The surface covered by this antibody Fv has two parts: a mostly looped stretch near the N terminus, where hydrophobic and acidic side chains lie together, and a helical face near the C terminus. The target is a Phage-Barnase-EndoU-ColicinE5/D-RelE like nuclease 2 domain-containing protein from Atribacterota, possibly represented by a single domain. All structures and binding effects described here are computed predictions, and none has been measured.

Target sequence: MEIVCFPSDIDPDGKLYVDEKLEKYKRDYLTYILQFKDAERKLRRDIDREQFDIYVRTEHITYIDGELWEFRFPKQSKRGVLRVYFAFSTIKNDKIILFDCEVKTKKQSNTKTAMKRLRIYRKWEKEVKNHEGKKPKGSI

Starting Fv: VH: QVQLVQSGAEVRKPGASVKVSCKASGDPFSVFGYSWVRQAPGQGLEWMGGILPILEKTNYAQAFQGRVTITANESTSTAYMELSSLRSEDTAIYYCARSLLGSRSLAYWGAGTLVTVSS VL: DIQMTQSPSTLSASIGDRVTITCRASEGGIKDLAWYQQKPGKAPKLLIYKASTLQSGAPSRFSGSGSGTDFTLTISSLQPDDFATYYCQQSKRNLYTFGGGTKLEIK

Predicted structure:
Amino acid sequence: MEIVCFPSDIDPDGKLYVDEKLEKYKRDYLTYILQFKDAERKLRRDIDREQFDIYVRTEHITYIDGELWEFRFPKQSKRGVLRVYFAFSTIKNDKIILFDCEVKTKKQSNTKTAMKRLRIYRKWEKEVKNHEGKKPKGSI
Amino acid sequence: QVQLVQSGAEVRKPGASVKVSCKASGDPFSVFGYSWVRQAPGQGLEWMGGILPILEKTNYAQAFQGRVTITANESTSTAYMELSSLRSEDTAIYYCARSLLGSRSLAYWGAGTLVTVSS
Amino acid sequence: DIQMTQSPSTLSASIGDRVTITCRASEGGIKDLAWYQQKPGKAPKLLIYKASTLQSGAPSRFSGSGSGTDFTLTISSLQPDDFATYYCQQSKRNLYTFGGGTKLEIK
């Protein structure tokens, strides 16, 4: 499974928002970040979504709304839960894009930033798809 | 088939502002970077700044920070550059240029817009 | 901003010559270096991007090389159409810088 951070597909020199934000959490939540990085490593080696399905069954990956999903590490804690918001690519199989993250001590999710970035990414995917569809055969 | 059509020549007095337009056609507008590059008579190329419309992200060269504003209108597929507090040294041809997809290199160029600043 | 030092500023050469033009960046790690050709009264034309990739439609006698801080444009056998001004350009951290240019003249 391919895993990239918004906005890397759109702006390769752009700040990788999730990576930047995880660095800010490192001081207080290093163990949570290490759990997430371990999950990223396992999912990059995943075959036929076996590891992904394990994380869904164990509630370390949950569906939120629309096309948005989240990682959760740890599953539950009084110190908070690291949530990493993501969605699947619509133009490449077995690819996910990380849009935002947060550590929450309360149950309510703040998905506004992730949803805004997802809408931008979906617009980008649509325009890229239209650009590829308009090229004459043999043009590249 | 990619075309960048720039607005016509402008004459301004020192202290005024000028706004140059660049209408793009042939490809989707918002996924490419658009840069403004100027060239004074007998001089080299000078990058002023650029925009990536889909992210609404702008970057400016340090020499123009605070004097240049670059914008885009996606509905008209048009990029704009506005330069304020004009001086005689700002007399130049102003080019708009568009990047390749996945590269920052400027593959497509407008014909340029002459801006003359005279007292 | 990264400074690009381009040399020579003027180069005289004859048809058939092998010509080299150099650019040096003030900062390393440049990957997306481009070369442009400009003729009088015309907009610049992209020749090379990503240091060594030839742009579609550019003649195969043009090649680019280098990495880090030192980059070279080479014309293997100079043709009449190649007398022009050449610019290098870097783009790092979404900021662009052109070299000062090299005017290639008939000897």

Binder residues are marked HC (heavy chain) or LC (light chain) and numbered sequentially along each chain; unmarked residues belong to the target. Each variant is compared with the parent sequence, the best design up to that point.

## Variant 1: CDR-H3 and CDR-L3

The swaps are HC G102→R, LC N94→S and LC L95→P. Of the original residues, only LC N94 makes steady contact, hydrogen bonding to D11 and, through backbone, to D13. The combination is computed to be favorable and becomes the parent sequence. HC R102 lies against V128 and forms a salt bridge with E132, LC S94 keeps only the backbone bond, and LC P95 makes no lasting contact. The added charge pair plausibly helps, although no swap is tested alone.

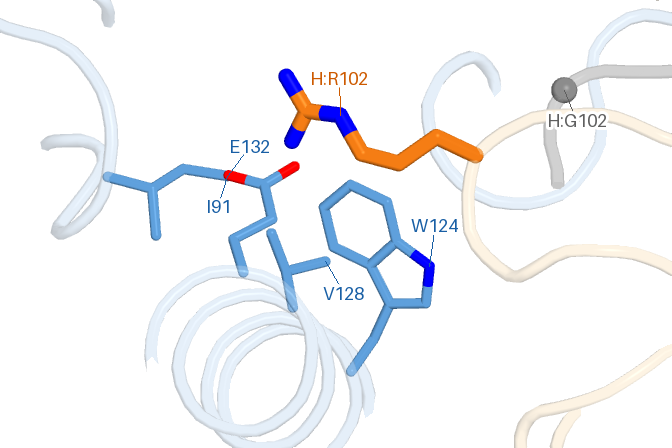
HC G102→R near I91, W124, V128 and E132, with the old side chain gray, the new one orange and target residues blue. Throughout, dashed lines are the polar contacts of just the one model drawn; some don't hold up in repeat predictions, and the text doesn't count them.

## Variant 2: CDR-H3 and CDR-L3

HC R102→Y replaces the partner of V128 and E132, while LC Y96→W replaces a tyrosine that rests against D13 and hydrogen bonds to it. The modelled interaction gets weaker. HC Y102 offers E132 only a neutral hydrogen bond, and LC W96 loses hold of D13. Either loss could be responsible.

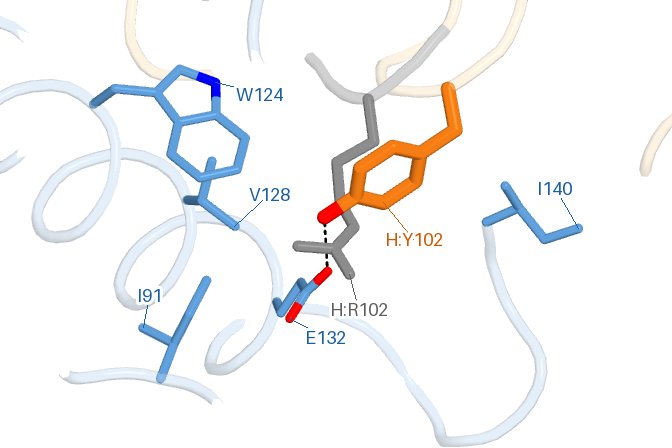
HC R102→Y with I91, W124, V128, E132 and I140.

## Variant 3: CDR-H1

HC P28→S and HC F32→Y alter residues lying against E127 and H131, respectively. The modelled interaction strengthens, and both swaps enter the parent sequence. HC S28 hydrogen bonds to E127, and HC Y32 to E127 and H131. Hydroxyl groups probably suit this polar helical face because they satisfy groups that proline and phenylalanine can only cover.

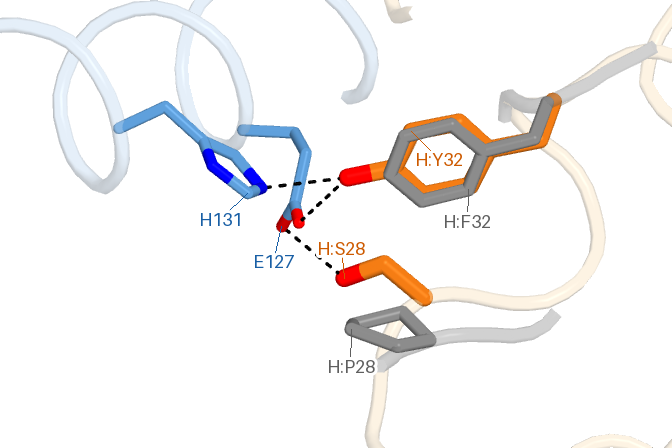
HC F32→Y and HC P28→S beside E127 and H131.

## Variant 4: the heavy-chain loops

This variant combines HC D27→R, HC L55→R and HC R104→S. In the parent sequence, HC D27 has no steady partner, HC L55 sits against F6, P7 and D11, and HC R104 grazes P12. The result is computed to be strongly unfavorable. HC R55 gains a salt bridge with D11 and a hydrogen bond to Y17, while LC S94 loses its bond to D13. Placing a charge against F6 and P7 may cost more than the new bonds return.

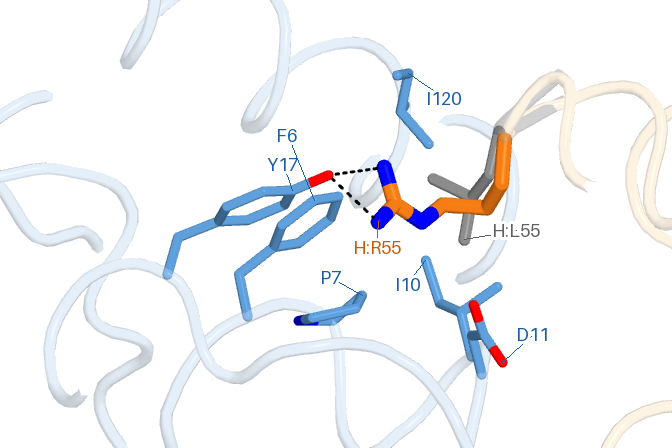
HC L55→R among F6, P7, I10, D11, Y17 and I120.

## Variant 5: CDR-H1 and CDR-L3

HC Y32→F, LC K92→N and LC Y96→R replace, in order, a tyrosine bonded to E127 and H131, a lysine at the fringe of D13, and a tyrosine bonded to D13. Together they are computed to be unfavorable. HC F32 still touches E127 but cannot hydrogen bond, and LC R96 finds no steady partner despite its complementary charge. The missing tyrosine bonds are a likely cause.

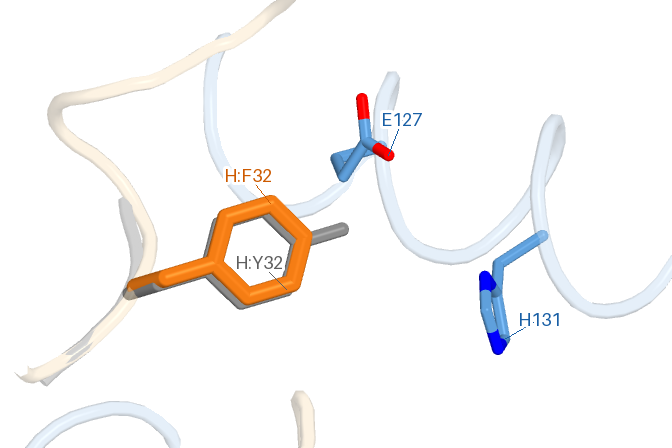
HC Y32→F beside E127 and H131.

## Variant 6: CDR-H1

HC S30→A removes a hydroxyl bonded to K123, and HC V31→L enlarges a side chain nestled against K123 and E127. The modelled interaction becomes much weaker. HC A30 makes no steady contact, HC L31 trades E127 for W124, and HC I54 parts from K123. Both the lost bond and the extra bulk could disturb the fit along the helix.

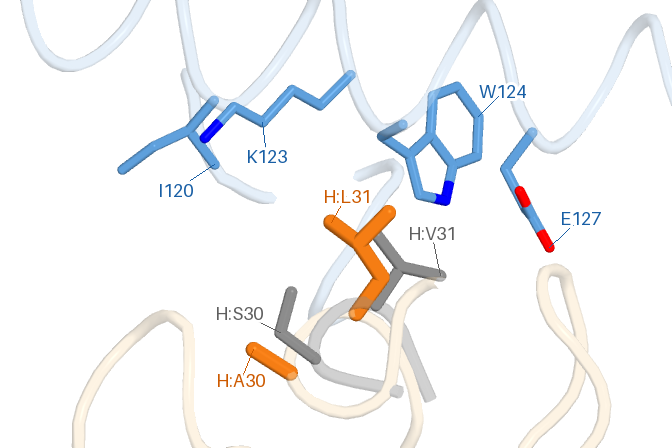
HC V31→L and HC S30→A with I120, K123, W124 and E127.

## Variant 7: CDR-H1 and CDR-H3

HC S28→P and HC Y32→F restore the starting residues where hydroxyls bond to E127 and H131, and HC R102→N replaces the partner of E132. This set is computed to be highly unfavorable. Those hydrogen bonds disappear, and the shorter, neutral HC N102 makes no lasting contact. Losing polar anchors at both sites probably explains the size of the decline.

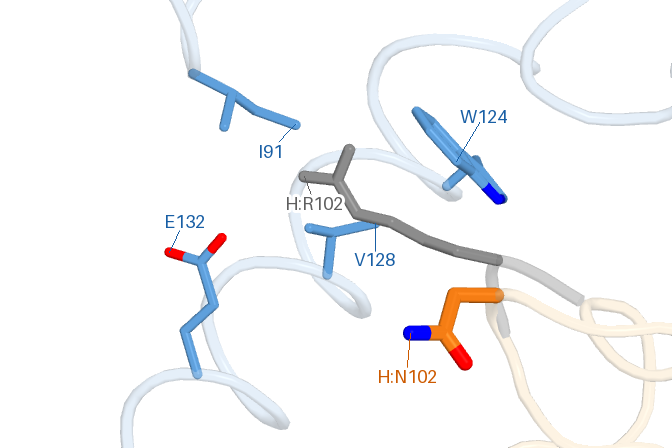
HC R102→N near I91, W124, V128 and E132.

## Variant 8: CDR-H1, CDR-H2 and CDR-L3

The swaps are HC S30→E, HC K57→R and LC R93→H. Beforehand, HC S30 bonds to K123, HC K57 forms salt bridges with D11 and D13, and LC R93 only brushes D13. The modelled interaction is essentially unchanged, and the parent sequence stands. HC E30 pairs with K123, HC R57 retains both aspartates, and LC H93 stays peripheral. Each replacement appears to fill its predecessor's role.

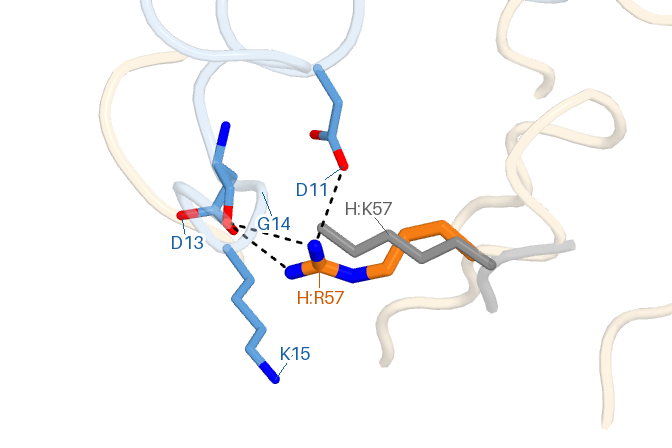
HC K57→R with D11, D13, G14 and K15.

## Variant 9: CDR-H1 and CDR-H2

HC V31→Q, at the contact with K123 and E127, accompanies HC K57→R, at the contact with D11 and D13. Here the modelled interaction weakens. HC Q31 keeps its neighbors, but HC R57 pairs only with D11, and LC Y96 loses its bond to D13. Since variant 8 tolerates the same arginine, suspicion falls on the longer glutamine, though the differing companion swaps leave this uncertain.

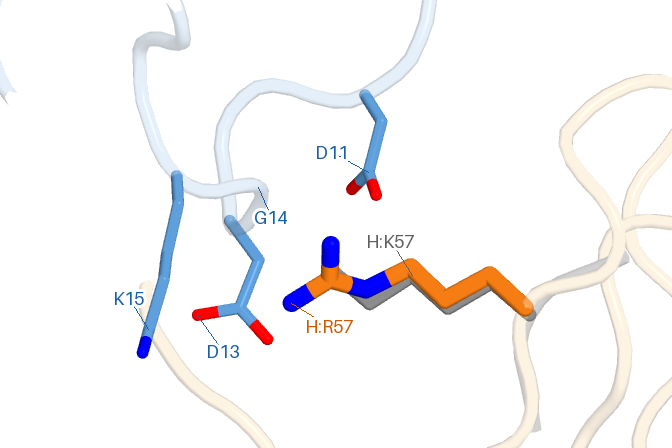
HC K57→R alongside D11, D13, G14 and K15.

## Variant 10: the heavy-chain loops

HC Y32→S, HC K57→L and HC R104→E replace the partner of E127 and H131, the partner of D11 and D13, and an arginine skimming P12. The outcome is computed to be very unfavorable. The Fv cannot be placed reliably, so its new contacts are unknown. Removing positive charges and adding a negative one near an acidic loop is a plausible cause, as is losing the tyrosine's reach.

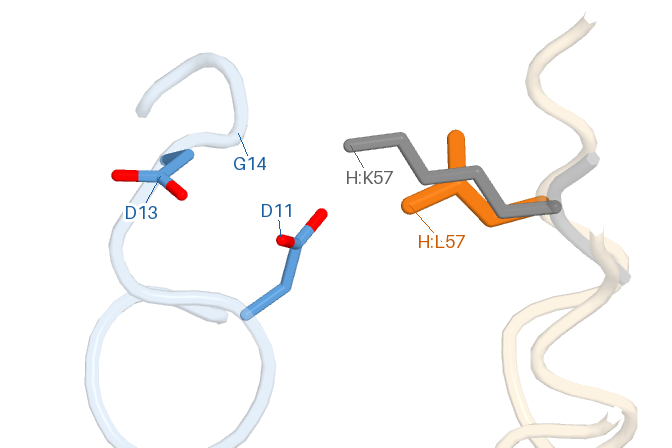
HC K57→L with D11, D13 and G14.

## Variant 11: CDR-H3 and CDR-L2

HC S99→Q and LC T53→S change residues with no steady target contact. The pair is computed to be neutral and is not retained. Neither replacement engages the target, which presumably explains the indifference.

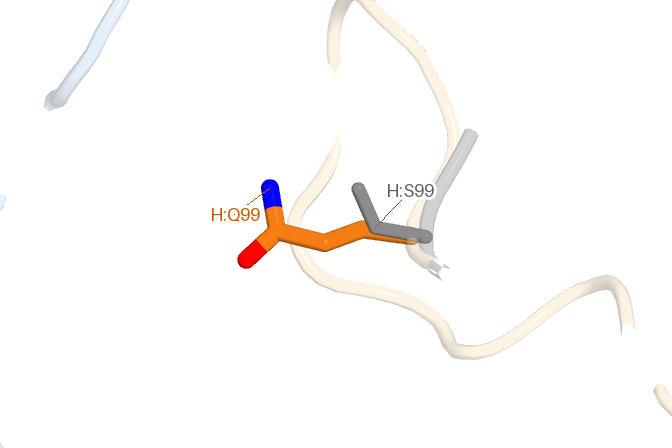
HC S99→Q, with no target residue close enough to draw.

## Variant 12: CDR-H3 and CDR-L3

HC L101→G removes a side chain lying across E127, V128 and H131, while LC Y96→W replaces the tyrosine bonded to D13. The modelled interaction weakens sharply. The Fv settles in a different position, with HC G101 bonded backbone to backbone with K137 and LC W96 against S139 and I140. The tryptophan causes no reported displacement in variant 2, suggesting that the leucine helps seat the binder on the helix.

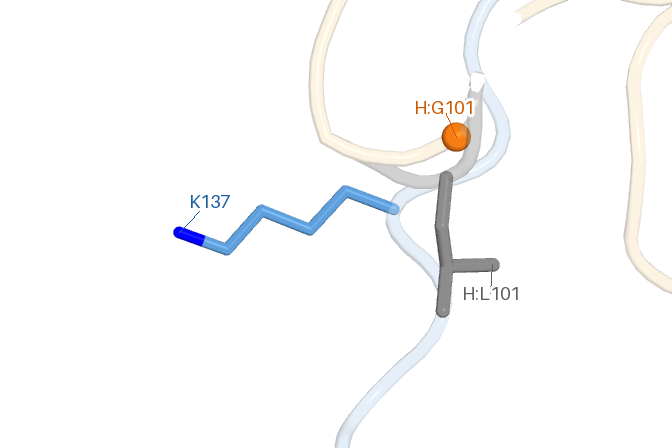
HC L101→G near K137, with the old binder laid onto the new pose.

## Variant 13: CDR-H1 and CDR-H3

HC S28→L, HC L101→E and HC R102→Y replace the serine bonded to E127, the leucine over V128 and the arginine paired with E132. These swaps are computed to be markedly unfavorable. The binder moves: HC L28 touches E127 and H131 without hydrogen bonding, while HC E101 and HC Y102 merely skim K137 and K135. Glutamate probably fits poorly on a patch offering a valine and acidic neighbors.

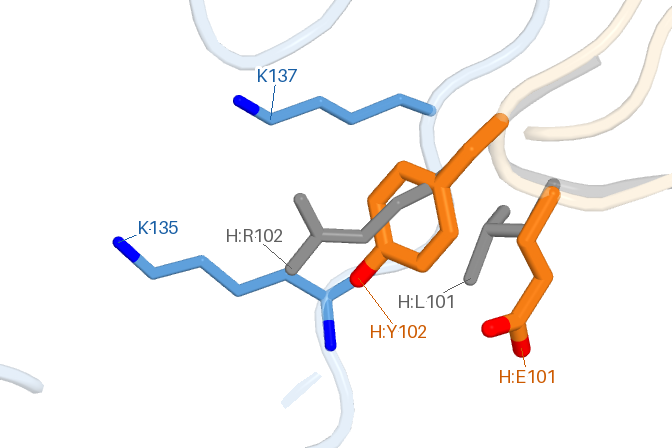
HC L101→E and HC R102→Y near K135 and K137, with the old binder laid onto the new pose.

## Variant 14: CDR-H2 and CDR-L3

The swaps are HC I54→Y, HC K57→N and LC K92→E. The isoleucine lies against I120 and K123, HC K57 pairs with D11 and D13, and LC K92 grazes D13. The modelled interaction gets far weaker. HC Y54 keeps its neighbors and bonds to K123, but HC S30 loses that partner, and HC N57 offers only a hydrogen bond to D11. As in variant 10, a more negative binder likely suits the acidic loop poorly.

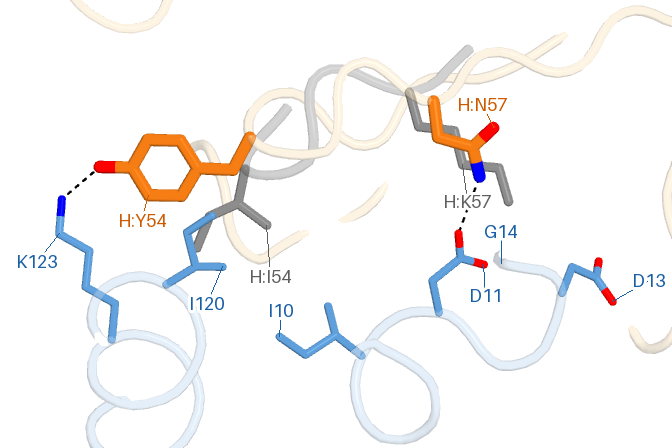
HC I54→Y and HC K57→N with I10, D11, D13, G14, I120 and K123.

## Variant 15: CDR-H3 and CDR-L3

HC S99→Q is paired with LC S91→G, and neither serine steadily touches the target. The modelled interaction stays about the same, leaving the parent sequence in place. The new residues also remain unengaged, so these positions seem to tolerate some variation.

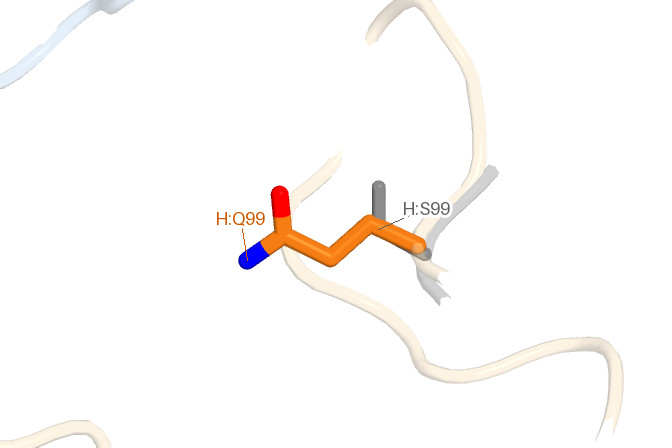
HC S99→Q, too far from the target for any of its residues to be drawn.

## Variant 16: CDR-H1 and CDR-H2

HC Y32→E replaces the tyrosine bonded to E127 and H131, and HC L55→F the leucine against F6, P7 and D11. The pair is computed to be strongly unfavorable. HC F55 finds hydrophobic neighbors in F6, P7, I10 and I120, but HC E32 sits close to E127, which also loses its bond to HC S28. Repulsion between the glutamates is the likelier cause, although the phenylalanine is not tested separately.

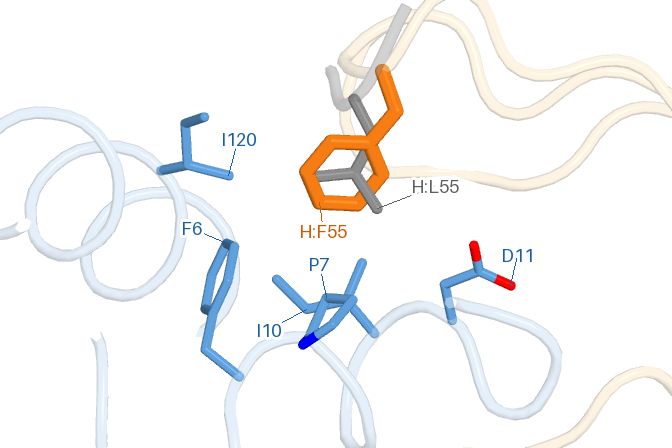
HC L55→F among F6, P7, I10, D11 and I120.

## What the target wants from a binder

The best design is variant 3, which carries HC P28→S, HC F32→Y, HC G102→R, LC N94→S and LC L95→P. Its interface is modelled with confidence, and its predicted interaction is stronger than that of the starting Fv.

Final Fv: VH: QVQLVQSGAEVRKPGASVKVSCKASGDSFSVYGYSWVRQAPGQGLEWMGGILPILEKTNYAQAFQGRVTITANESTSTAYMELSSLRSEDTAIYYCARSLLRSRSLAYWGAGTLVTVSS VL: DIQMTQSPSTLSASIGDRVTITCRASEGGIKDLAWYQQKPGKAPKLLIYKASTLQSGAPSRFSGSGSGTDFTLTISSLQPDDFATYYCQQSKRSPYTFGGGTKLEIK

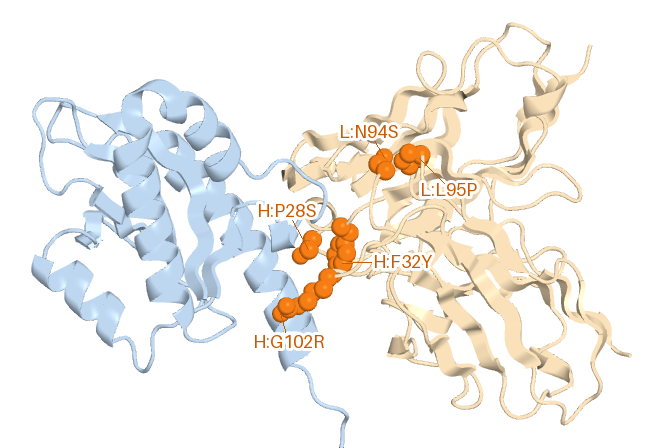
The final complex, with the target pale blue, the binder pale orange and side chains that differ from the start as orange spheres.

Along the helix, the predictions favor hydroxyls at HC S28 and HC Y32 for the E127 and H131 site, a serine or glutamate at HC position 30 for K123, and a compact HC V31. They also favor hydrophobic HC L101 over V128 and a long, positive HC R102 for E132.

Toward the N-terminal stretch, they favor lysine or arginine at HC position 57 for D11 and D13, with LC Y96 and the LC S94 backbone contact also holding D13. Aliphatic HC L52, HC I54 and HC L55 cover the patch formed by F6, P7, I10 and I120.

Because swaps come in groups, these individual preferences remain inferences. The predictions disfavor acidic side chains near E127 or the aspartate loop, charge on the hydrophobic patches, larger residues at HC position 31, and loss of the tyrosine hydrogen bonds or of the leucine over V128.